# Side-chain recognition between a nanobody and the YcgR PilZ domain

The target is the PilZ domain of the flagellar brake protein YcgR from Janthinobacterium sp.

Target sequence: QRREFYRVPTPLTAPVSCTVPYTTEGVTIEVATTLHNISGGGVSLVDEKKLLSTTIGLTYQNCKIVLPGSGLITVALQVRNVLELTLTNGKSINRIGCEFINPSNGTLATVQKYIT

Starting nanobody, numbered sequentially like the target: EVQLVESGGGLVQPGRSLTLSCAASGFTADDYLVGWYRQAPGKQRELVAAIFKELTVYADSVKGRFTISRDNAKNSIYLQMNSLRPEDTALYYCARFSLFNINEPSVWGQGTQVTVSS

The two are predicted to dock like this:
């Protein structure tokens, strides 16, 4: 029996959380977001309440992503692009494209397990 | 010009309440992390509470006793302090920090004194 790759189906209705901490002057604020998508190189975040900085090149440190069936990763995410979307109810949201910065081999393996 | 003006401090007995106010001008308070800090004599300045949009943070020593809030129409931030204790005695500062621009400088008010004593 030959199988080079096995893909695990992912549930289309299971949102993936991403927690972005900000720390300044002894305060830590944790912003909860969800992923629009994930690849081996990064994620796209859904920022419905516009709580995240959109400065291109800024790195969100110590982000925690819970990947169902694969595990928790802690990653640095660098902002690469921002798309502002206007919803049908007139509210706008940000979709923030981010790149993984210096991810560990364990992190990459966990992401690949989720994607596969 | 960006300014923060604190008010509402005073001398109160233990167990009583005070409300501190922070009037913000020159910026929209809802767009920033705004917090209350305090400094007692001989101690380092410490966080009391902070607010950004709907997110709030409290120091463990004040949880359940203090409540931070914001009135966007008045561009003001409040600290409701209940069940005050002598160890809450300090100079209380309102401060603003940008979460969106790490290079934007923080802004501090001049402070309002709270003294809790019999």
């Amino acid at each position: 029996q030959r199988r080079e790759f096995y893909r695990v189906p992912t549930p289309l209705t299971a949102p993936v959380s991403c927690t972005v901490p900000y720390t300044t002057e002894g305060v830590t604020i944790e912003v909860a977001t969800t992923l629009h998508n994930i690849s081996g190189g990064g994620v796209s975040l859904v920022d419905e309440k516009k709580l995240l900085s959109t400065t291109i090149g800024l790195t969100y440190q110590n982000c925690k992503i819970v990947l169902p069936g694969s595990g928790l990763i802690t990653v640095a995410l660098q902002v690469r692009n921002v798309l502002e979307l206007t919803l049908t109810n007139g509210k706008s949201i940000n979709r923030i494209g981010c790149e993984f910065i210096n991810p560990s081999n364990g992190t990459l393996a966990t992401v690949q397990k989720y994607i596969t | 010009e960006v300014q923060l003006v604190e008010s509402g401090g005073g001398l109160v007995q233990p167990g009583r309440s005070l409300t501190l106010s922070c009037a913000a001008s020159g910026f929209t308070a809802d767009d920033y992390l705004v917090g209350w800090y305090r400094q007692a004599p001989g101690k380092q300045r410490e966080l009391v509470a902070a607010i950004f949009k709907e997110l709030t943070v409290y120091a463990d020593s004040v949880k359940g006793r203090f409540t931070i809030s914001r009135d966007n129409a008045k561009n003001s931030i409040y600290l409701q302090m209940n069940s005050l204790r002598p160890e809450d005695t300090a100079l209380y500062y309102c401060a603003r920090f940008s979460l969106f621009n790490i290079n934007e400088p923080s802004v501090w008010g001049q402070g309002t004194q709270v003294t809790v004593s019999s």

All structures and changes in binding described here are predictions, not measurements.

## 1. Glu54Asp/Ser106Thr

The starting nanobody is the first template, the best design so far, against which a mutant is judged. Its Glu54, in CDR2, forms a salt bridge with target Lys49, while Ser106, in CDR3, has no steady partner. The modelled interaction gets much weaker. No reliable pose emerges, so the cause cannot be traced to either mutation.

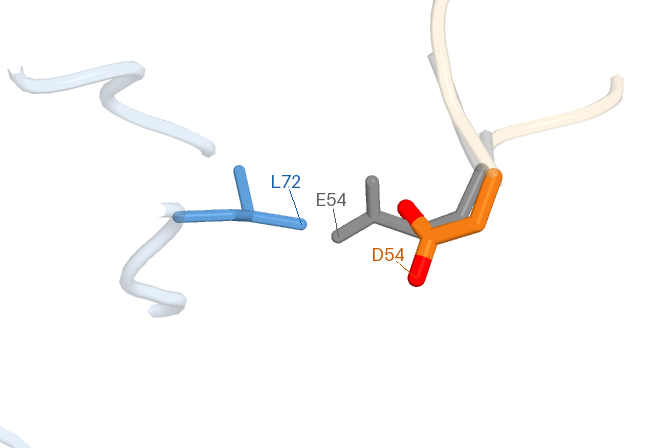
Glu54Asp near target Leu72, with the old binder overlaid on the new pose, the old side chain gray, the new one orange and target residues blue. Throughout, dashed lines are the polar contacts of just the one model drawn; the text counts only contacts that most of the models share.

## 2. Phe52Val/Leu99Thr/Phe100Leu

In CDR2, Phe52 rests on target Leu51; in CDR3, Leu99 meets target Tyr22 and Phe100 meets target Leu52 and Ser53. The combination is predicted to be severely damaging. The mutant cannot be placed with confidence, perhaps because every replacement removes nonpolar surface.

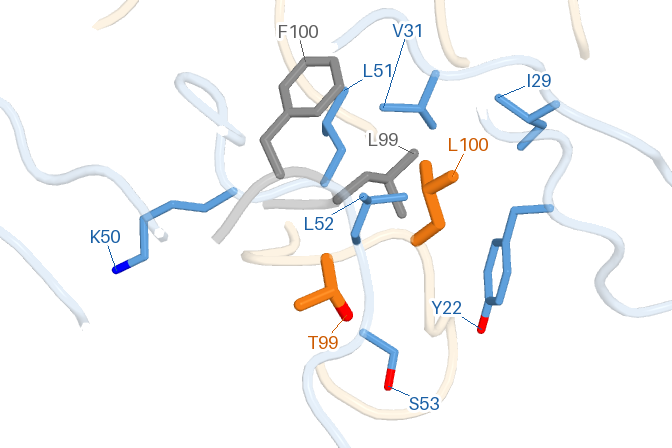
Overlay of Phe100Leu and Leu99Thr near target Tyr22, Ile29, Leu51 and Leu52.

## 3. Phe52Val/Val57His/Phe100Asn

The same two phenylalanines change along with CDR2 Val57, which lies against target Val27 and Ile29. The result is computed to be highly unfavorable. Again there is no dependable pose. Polar groups may be costly to bury on this surface, but the individual effects cannot be separated.

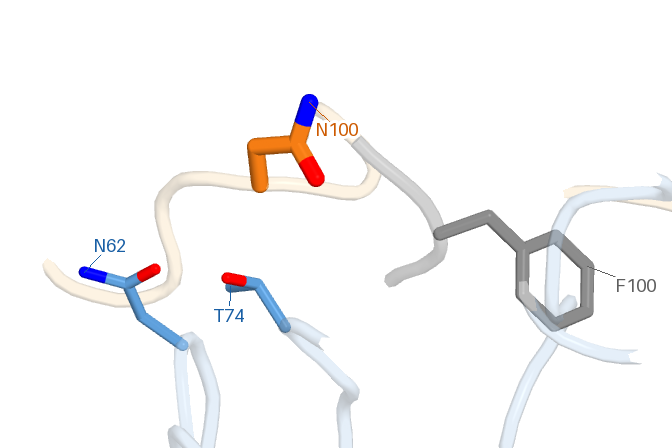
Overlay of Phe100Asn with target Asn62 and Thr74.

## 4. Asp31Asn/Ser98Pro/Phe100Trp

Asp31 in CDR1 and Ser98 in CDR3 make no lasting contact, whereas Phe100 touches target Leu52 and Ser53. The modelled interaction gets stronger, and this mutant becomes the template.

Trp100 keeps the old partners and extends to target Val20, Tyr22, Val31 and Tyr60. Pro98 only grazes target Tyr22, and Asn31 remains unengaged. Binder Phe52 replaces Leu33 and Val57 against target Ile29. The larger indole ring plausibly fills a hydrophobic patch more completely, although proline may also help by stiffening the loop.

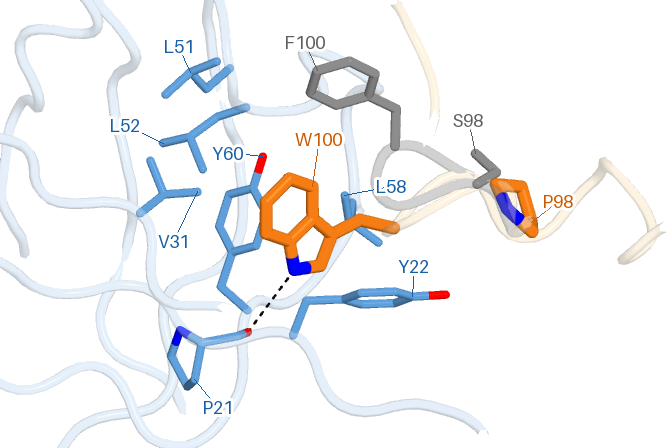
Overlay of Phe100Trp and Ser98Pro among target Tyr22, Val31, Leu52 and Tyr60.

## 5. Phe52Met/Phe97Gln

Binder Phe52 now contacts target Ile29 and Leu51, and Phe97, in CDR3, lies on target Thr24 and Glu25. Replacing both is predicted to be very damaging. Met52 loses target Leu51. Gln97 keeps its neighbors, but framework Tyr37 loses its hydrogen bond to the backbone of target Glu25. These losses apparently outweigh a new hydrogen bond from binder Asn101 to target Ser53.

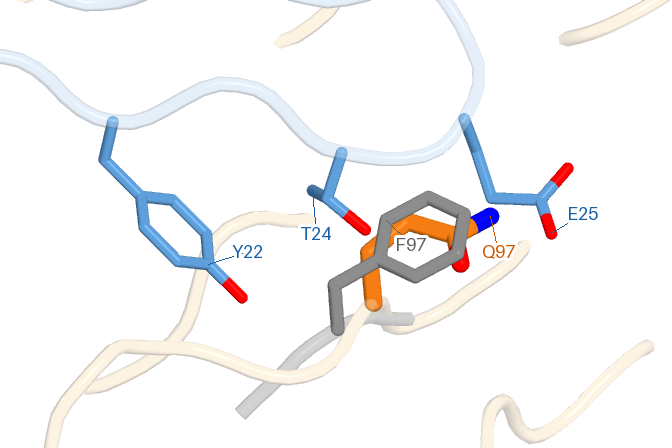
Phe97Gln beside target Tyr22, Thr24 and Glu25.

## 6. Lys53Phe

Lys53, in CDR2, leans against target Leu51. With phenylalanine here, the modelled interaction gets far weaker. No trustworthy pose is available to explain why. Lysine may suit the site because its flexible chain offers nonpolar contact while its charged tip stays in water, which a rigid ring cannot imitate.

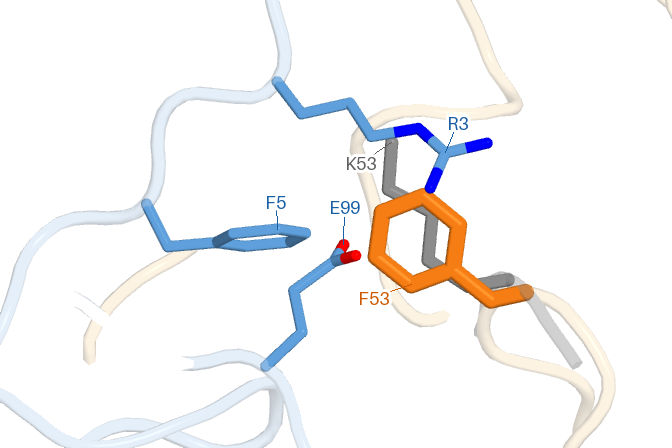
Overlay of Lys53Phe with target Arg3, Phe5 and Glu99.

## 7. Glu54Thr/Leu99Met/Trp100Asn

In the template, Glu54 pairs with target Lys49 and Trp100 spans the hydrophobic patch. Binder Leu99 touches target Tyr22 and Ile29, with a backbone hydrogen bond to the tyrosine. This mutant is computed to be unfavorable.

Thr54 loses the salt bridge, Met99 retains only its packing against target Tyr22, and Asn100 reaches only target Ser53. Reduced burial of CDR3 is a likely contributor, despite added contacts from binder Leu33 and Leu55.

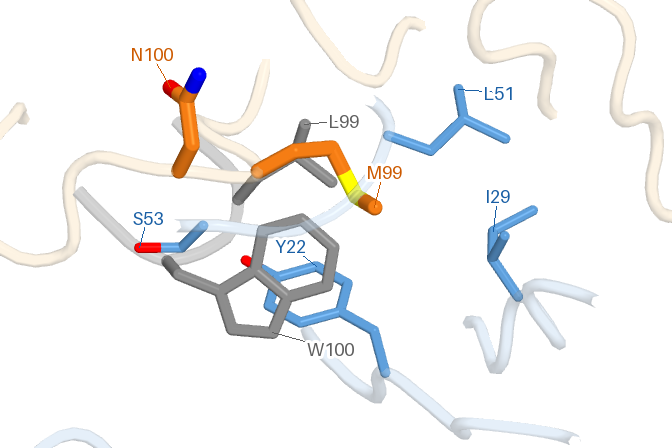
Overlay of Trp100Asn and Leu99Met near target Tyr22, Ile29, Leu51 and Ser53.

## 8. Phe52Leu/Phe97Leu

Leucine replaces the binder's rings at position 52, against target Ile29 and Leu51, and position 97, against target Thr24 and Glu25. The pair is predicted to be tolerated, with no net gain, and the template stays. Leu97 preserves its partners, while Leu52 keeps only target Leu51. Both mutations could be neutral, or their effects could cancel.

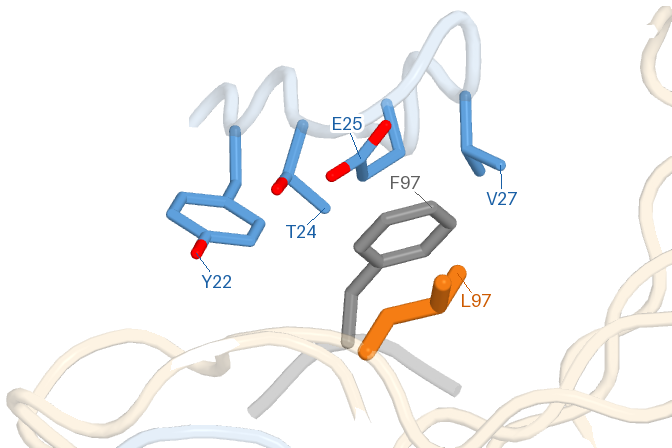
Phe97Leu with target Tyr22, Thr24, Glu25 and Val27.

## 9. Trp100Asn

Binder Trp100, which covers target Val20, Tyr22, Val31, Leu52, Ser53 and Tyr60, now changes alone. The modelled interaction gets much weaker. Asn100 holds only the tyrosines, which supports the inference that this patch needs a broad nonpolar face. The same mutation does less harm within mutant 7, a difference the contacts do not readily explain.

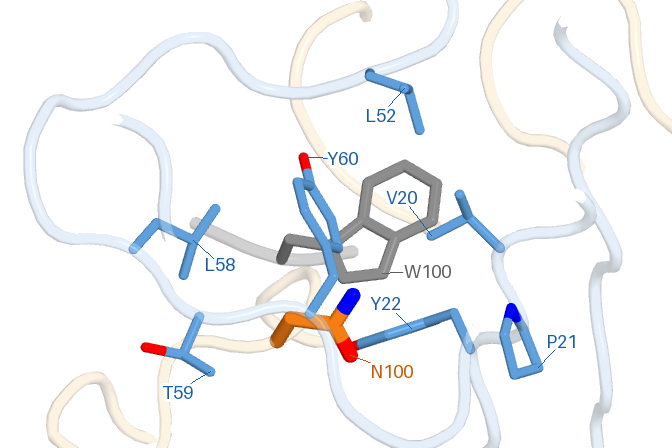
Trp100Asn among target Val20, Tyr22, Leu52 and Tyr60.

## 10. Leu55Ile/Val57Trp/Phe97Thr

In CDR2, Leu55 touches target Ile29 and Val57 touches target Val27; binder Phe97 lies over target Thr24 and Glu25. Together the mutations are computed to be strongly unfavorable.

Ile55 shifts to target Leu51, Trp57 spreads across target Val27 and Ile29, and Thr97 scarcely reaches the target. In the framework, Tyr37 loses its hydrogen bond and Leu47 leaves target Val27. Excess bulk at 57, too little at 97, or both may unseat this edge of the interface.

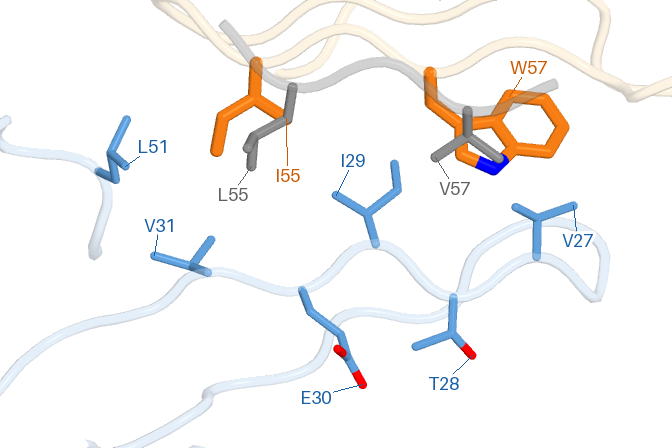
Val57Trp and Leu55Ile against target Val27, Ile29, Val31 and Leu51.

## 11. Leu55Ile

Binder Leu55, in contact with target Ile29, is exchanged for its isomer. The modelled interaction is essentially unchanged, and the mutation is not adopted here. Ile55 meets the same residue, so the site seems to accept either branching pattern. This points toward the other mutations as the trouble in mutant 10.

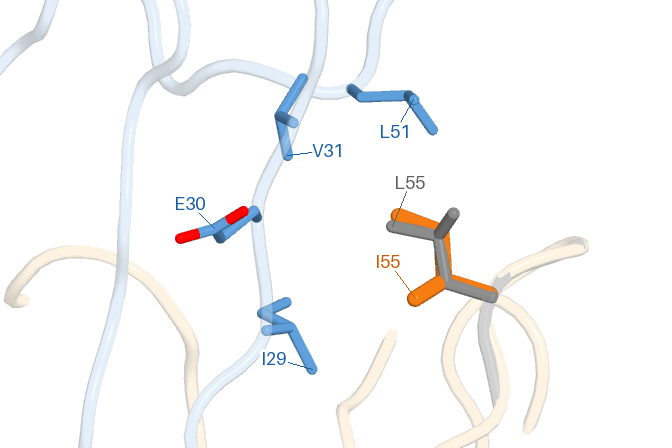
Leu55Ile beside target Ile29, Glu30, Val31 and Leu51.

## 12. Phe52Leu/Leu99Ile

Binder Phe52 touches target Ile29 and Leu51, while binder Leu99 touches target Tyr22 and Ile29. The double mutation is predicted to be damaging. Neither new side chain reaches target Ile29, and position 99 loses its backbone hydrogen bond to target Tyr22. Branching close to the backbone may fit poorly there, though Phe52Leu may share the cost.

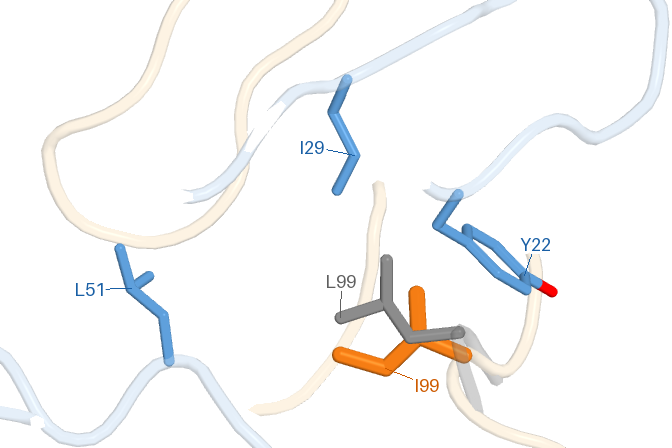
Leu99Ile with target Tyr22, Ile29 and Leu51.

## 13. Val57Gln/Ile102Val

Binder Val57 sits on target Val27, and Ile102, in CDR3, has no regular contact. The change is computed to be very unfavorable, and the pose becomes uncertain. Histidine, tryptophan and glutamine at 57 have all accompanied large predicted losses, suggesting a need for a small aliphatic group, although none is tested alone.

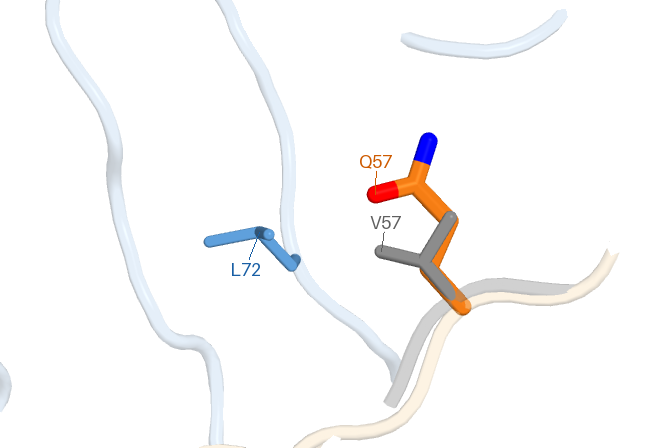
Overlay of Val57Gln with target Leu72.

## 14. Phe97Leu

Binder Phe97, next to target Thr24 and Glu25, is the only residue changed. Leucine is predicted to be advantageous and enters the template.

It keeps the same partners, and binder Phe52 loses target Ile29, so the contacts offer no clear explanation. A medium-sized aliphatic group may simply fit this turn better than a ring. Comparison with mutant 8 suggests that Phe52Leu cancels the benefit there.

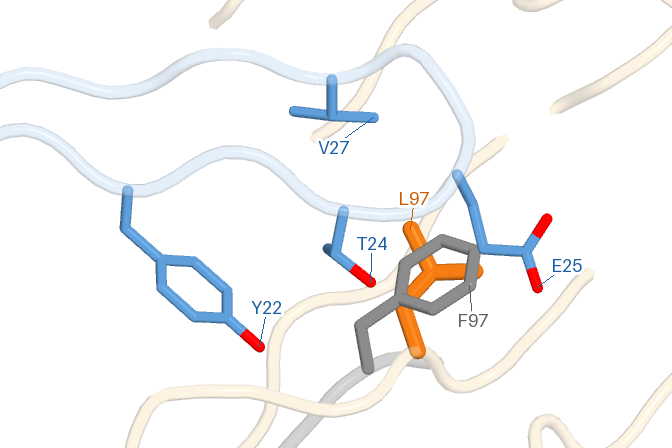
Phe97Leu against target Tyr22, Thr24, Glu25 and Val27.

## 15. Glu54Asp

Binder Glu54 both lies along target Lys49 and pairs with its charge. Shortening it is predicted to be tolerated, leaving the template as it is. Asp54 only brushes the lysine, so the salt bridge probably contributes little, as is common for exposed ion pairs. The large loss in mutant 1 may therefore reflect Ser106Thr or a less forgiving template.

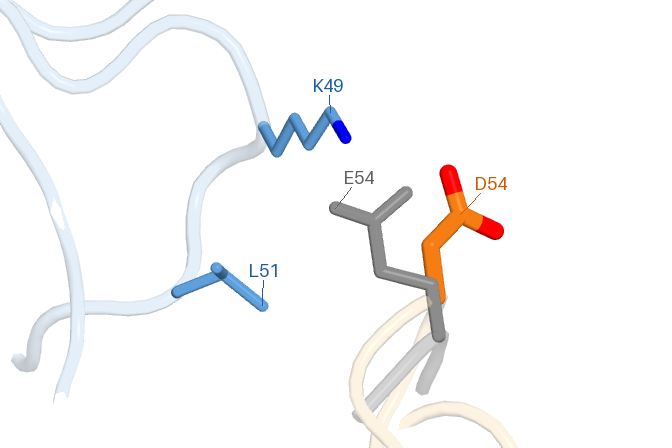
Glu54Asp beside target Lys49 and Leu51.

## 16. Leu55Ile/Asn101Asp

In this template, Leu55 contacts target Ile29 and Leu51. Asn101, in CDR3, hydrogen-bonds to target Ser53 and Thr55 and rests on target Leu58. The modelled interaction gets stronger, and both mutations are carried forward.

The new residues keep the same partners. Since Leu55Ile alone is neutral in an earlier template, Asp101 is the likelier source of the gain. Its carboxylate may accept stronger hydrogen bonds than the neutral amide does.

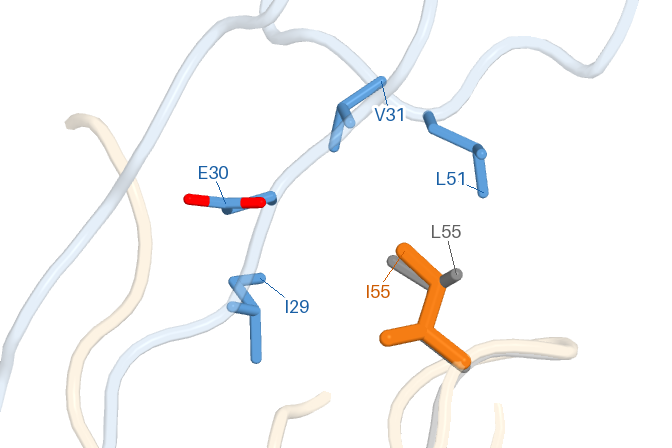
Leu55Ile with target Ile29, Glu30, Val31 and Leu51.

## 17. Phe52Leu/Glu104Pro

Binder Phe52 lies against target Leu51, and Glu104, in CDR3, has no stable partner. This pair is computed to be unfavorable. Leu52 still meets target Leu51 and Pro104 stays unengaged. Binder residues 98 to 100 gain backbone hydrogen bonds to target Tyr22, while framework Tyr37 loses its packing against target Glu25. A cost from removing the ring would agree with the earlier mutants, but proline could also strain the loop.

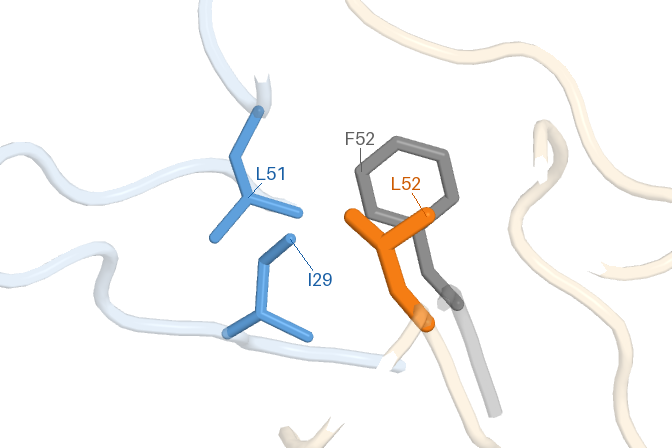
Phe52Leu near target Ile29 and Leu51.

## 18. Glu54Asp/Ile102Arg

Binder Glu54 pairs with target Lys49, while binder Ile102 makes no persistent contact. The modelled interaction stays about the same, and the template is retained. Asp54 keeps the salt bridge this time, and Arg102 finds no partner. The backbone hydrogen bonds seen in mutant 17 reappear, so they seem insufficient to bring a gain.

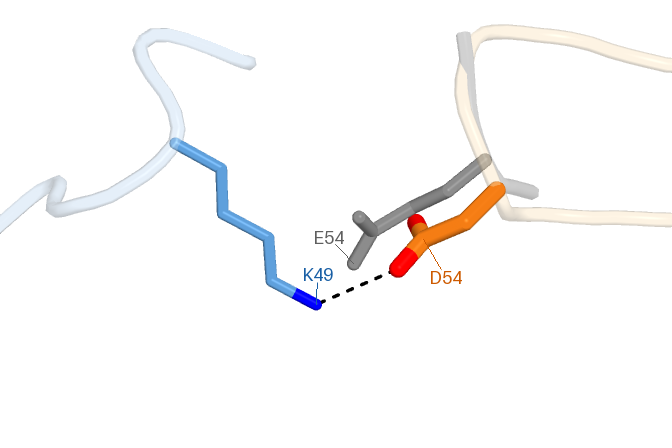
Glu54Asp with target Lys49.

## What the target asks of a binder

The best design is mutant 16, which carries Asp31Asn/Leu55Ile/Phe97Leu/Ser98Pro/Phe100Trp/Asn101Asp. Its modelled interaction is far stronger than that of the starting nanobody, and its interface is predicted with confidence.

Final sequence: EVQLVESGGGLVQPGRSLTLSCAASGFTADNYLVGWYRQAPGKQRELVAAIFKEITVYADSVKGRFTISRDNAKNSIYLQMNSLRPEDTALYYCARLPLWDINEPSVWGQGTQVTVSS

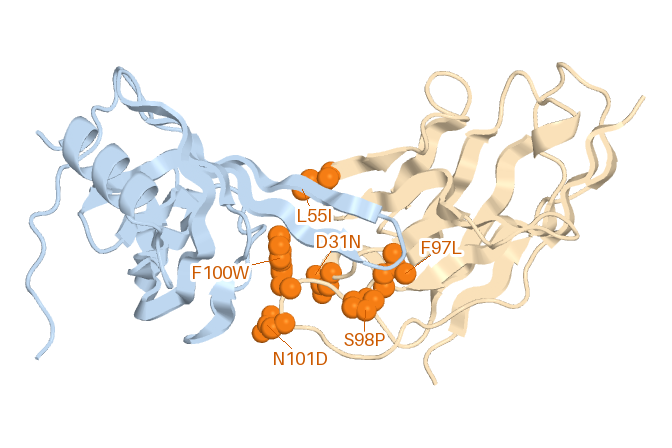
The final complex, with the target pale blue, the binder pale orange and the side chains that differ from the start as orange spheres.

The predictions favor a largely nonpolar interface anchored by tryptophan at binder position 100, covering the patch around target Val20, Tyr22, Val31, Leu52 and Tyr60. Nearby, they favor leucine at 97 against target Thr24 and Glu25, leucine at 99 against target Tyr22 and Ile29, and probably aspartate at 101 for hydrogen bonds to target Ser53 and Thr55.

In CDR2, they favor keeping Phe52 and Lys53 on target Leu51, with isoleucine or leucine at 55 and a compact valine at 57 along the target strand bearing Val27 and Ile29. Framework Tyr37 and Leu47 complete this edge, and binder Ser106 hydrogen-bonds to target Glu25. Either acidic residue serves at 54 in the later templates.

The clearest changes to avoid are a small polar residue at 100 and phenylalanine at 53, each predicted to be very damaging alone. Combined mutants also argue, less directly, against removing the ring at 52, placing bulky or polar groups at 57, or making 97 polar.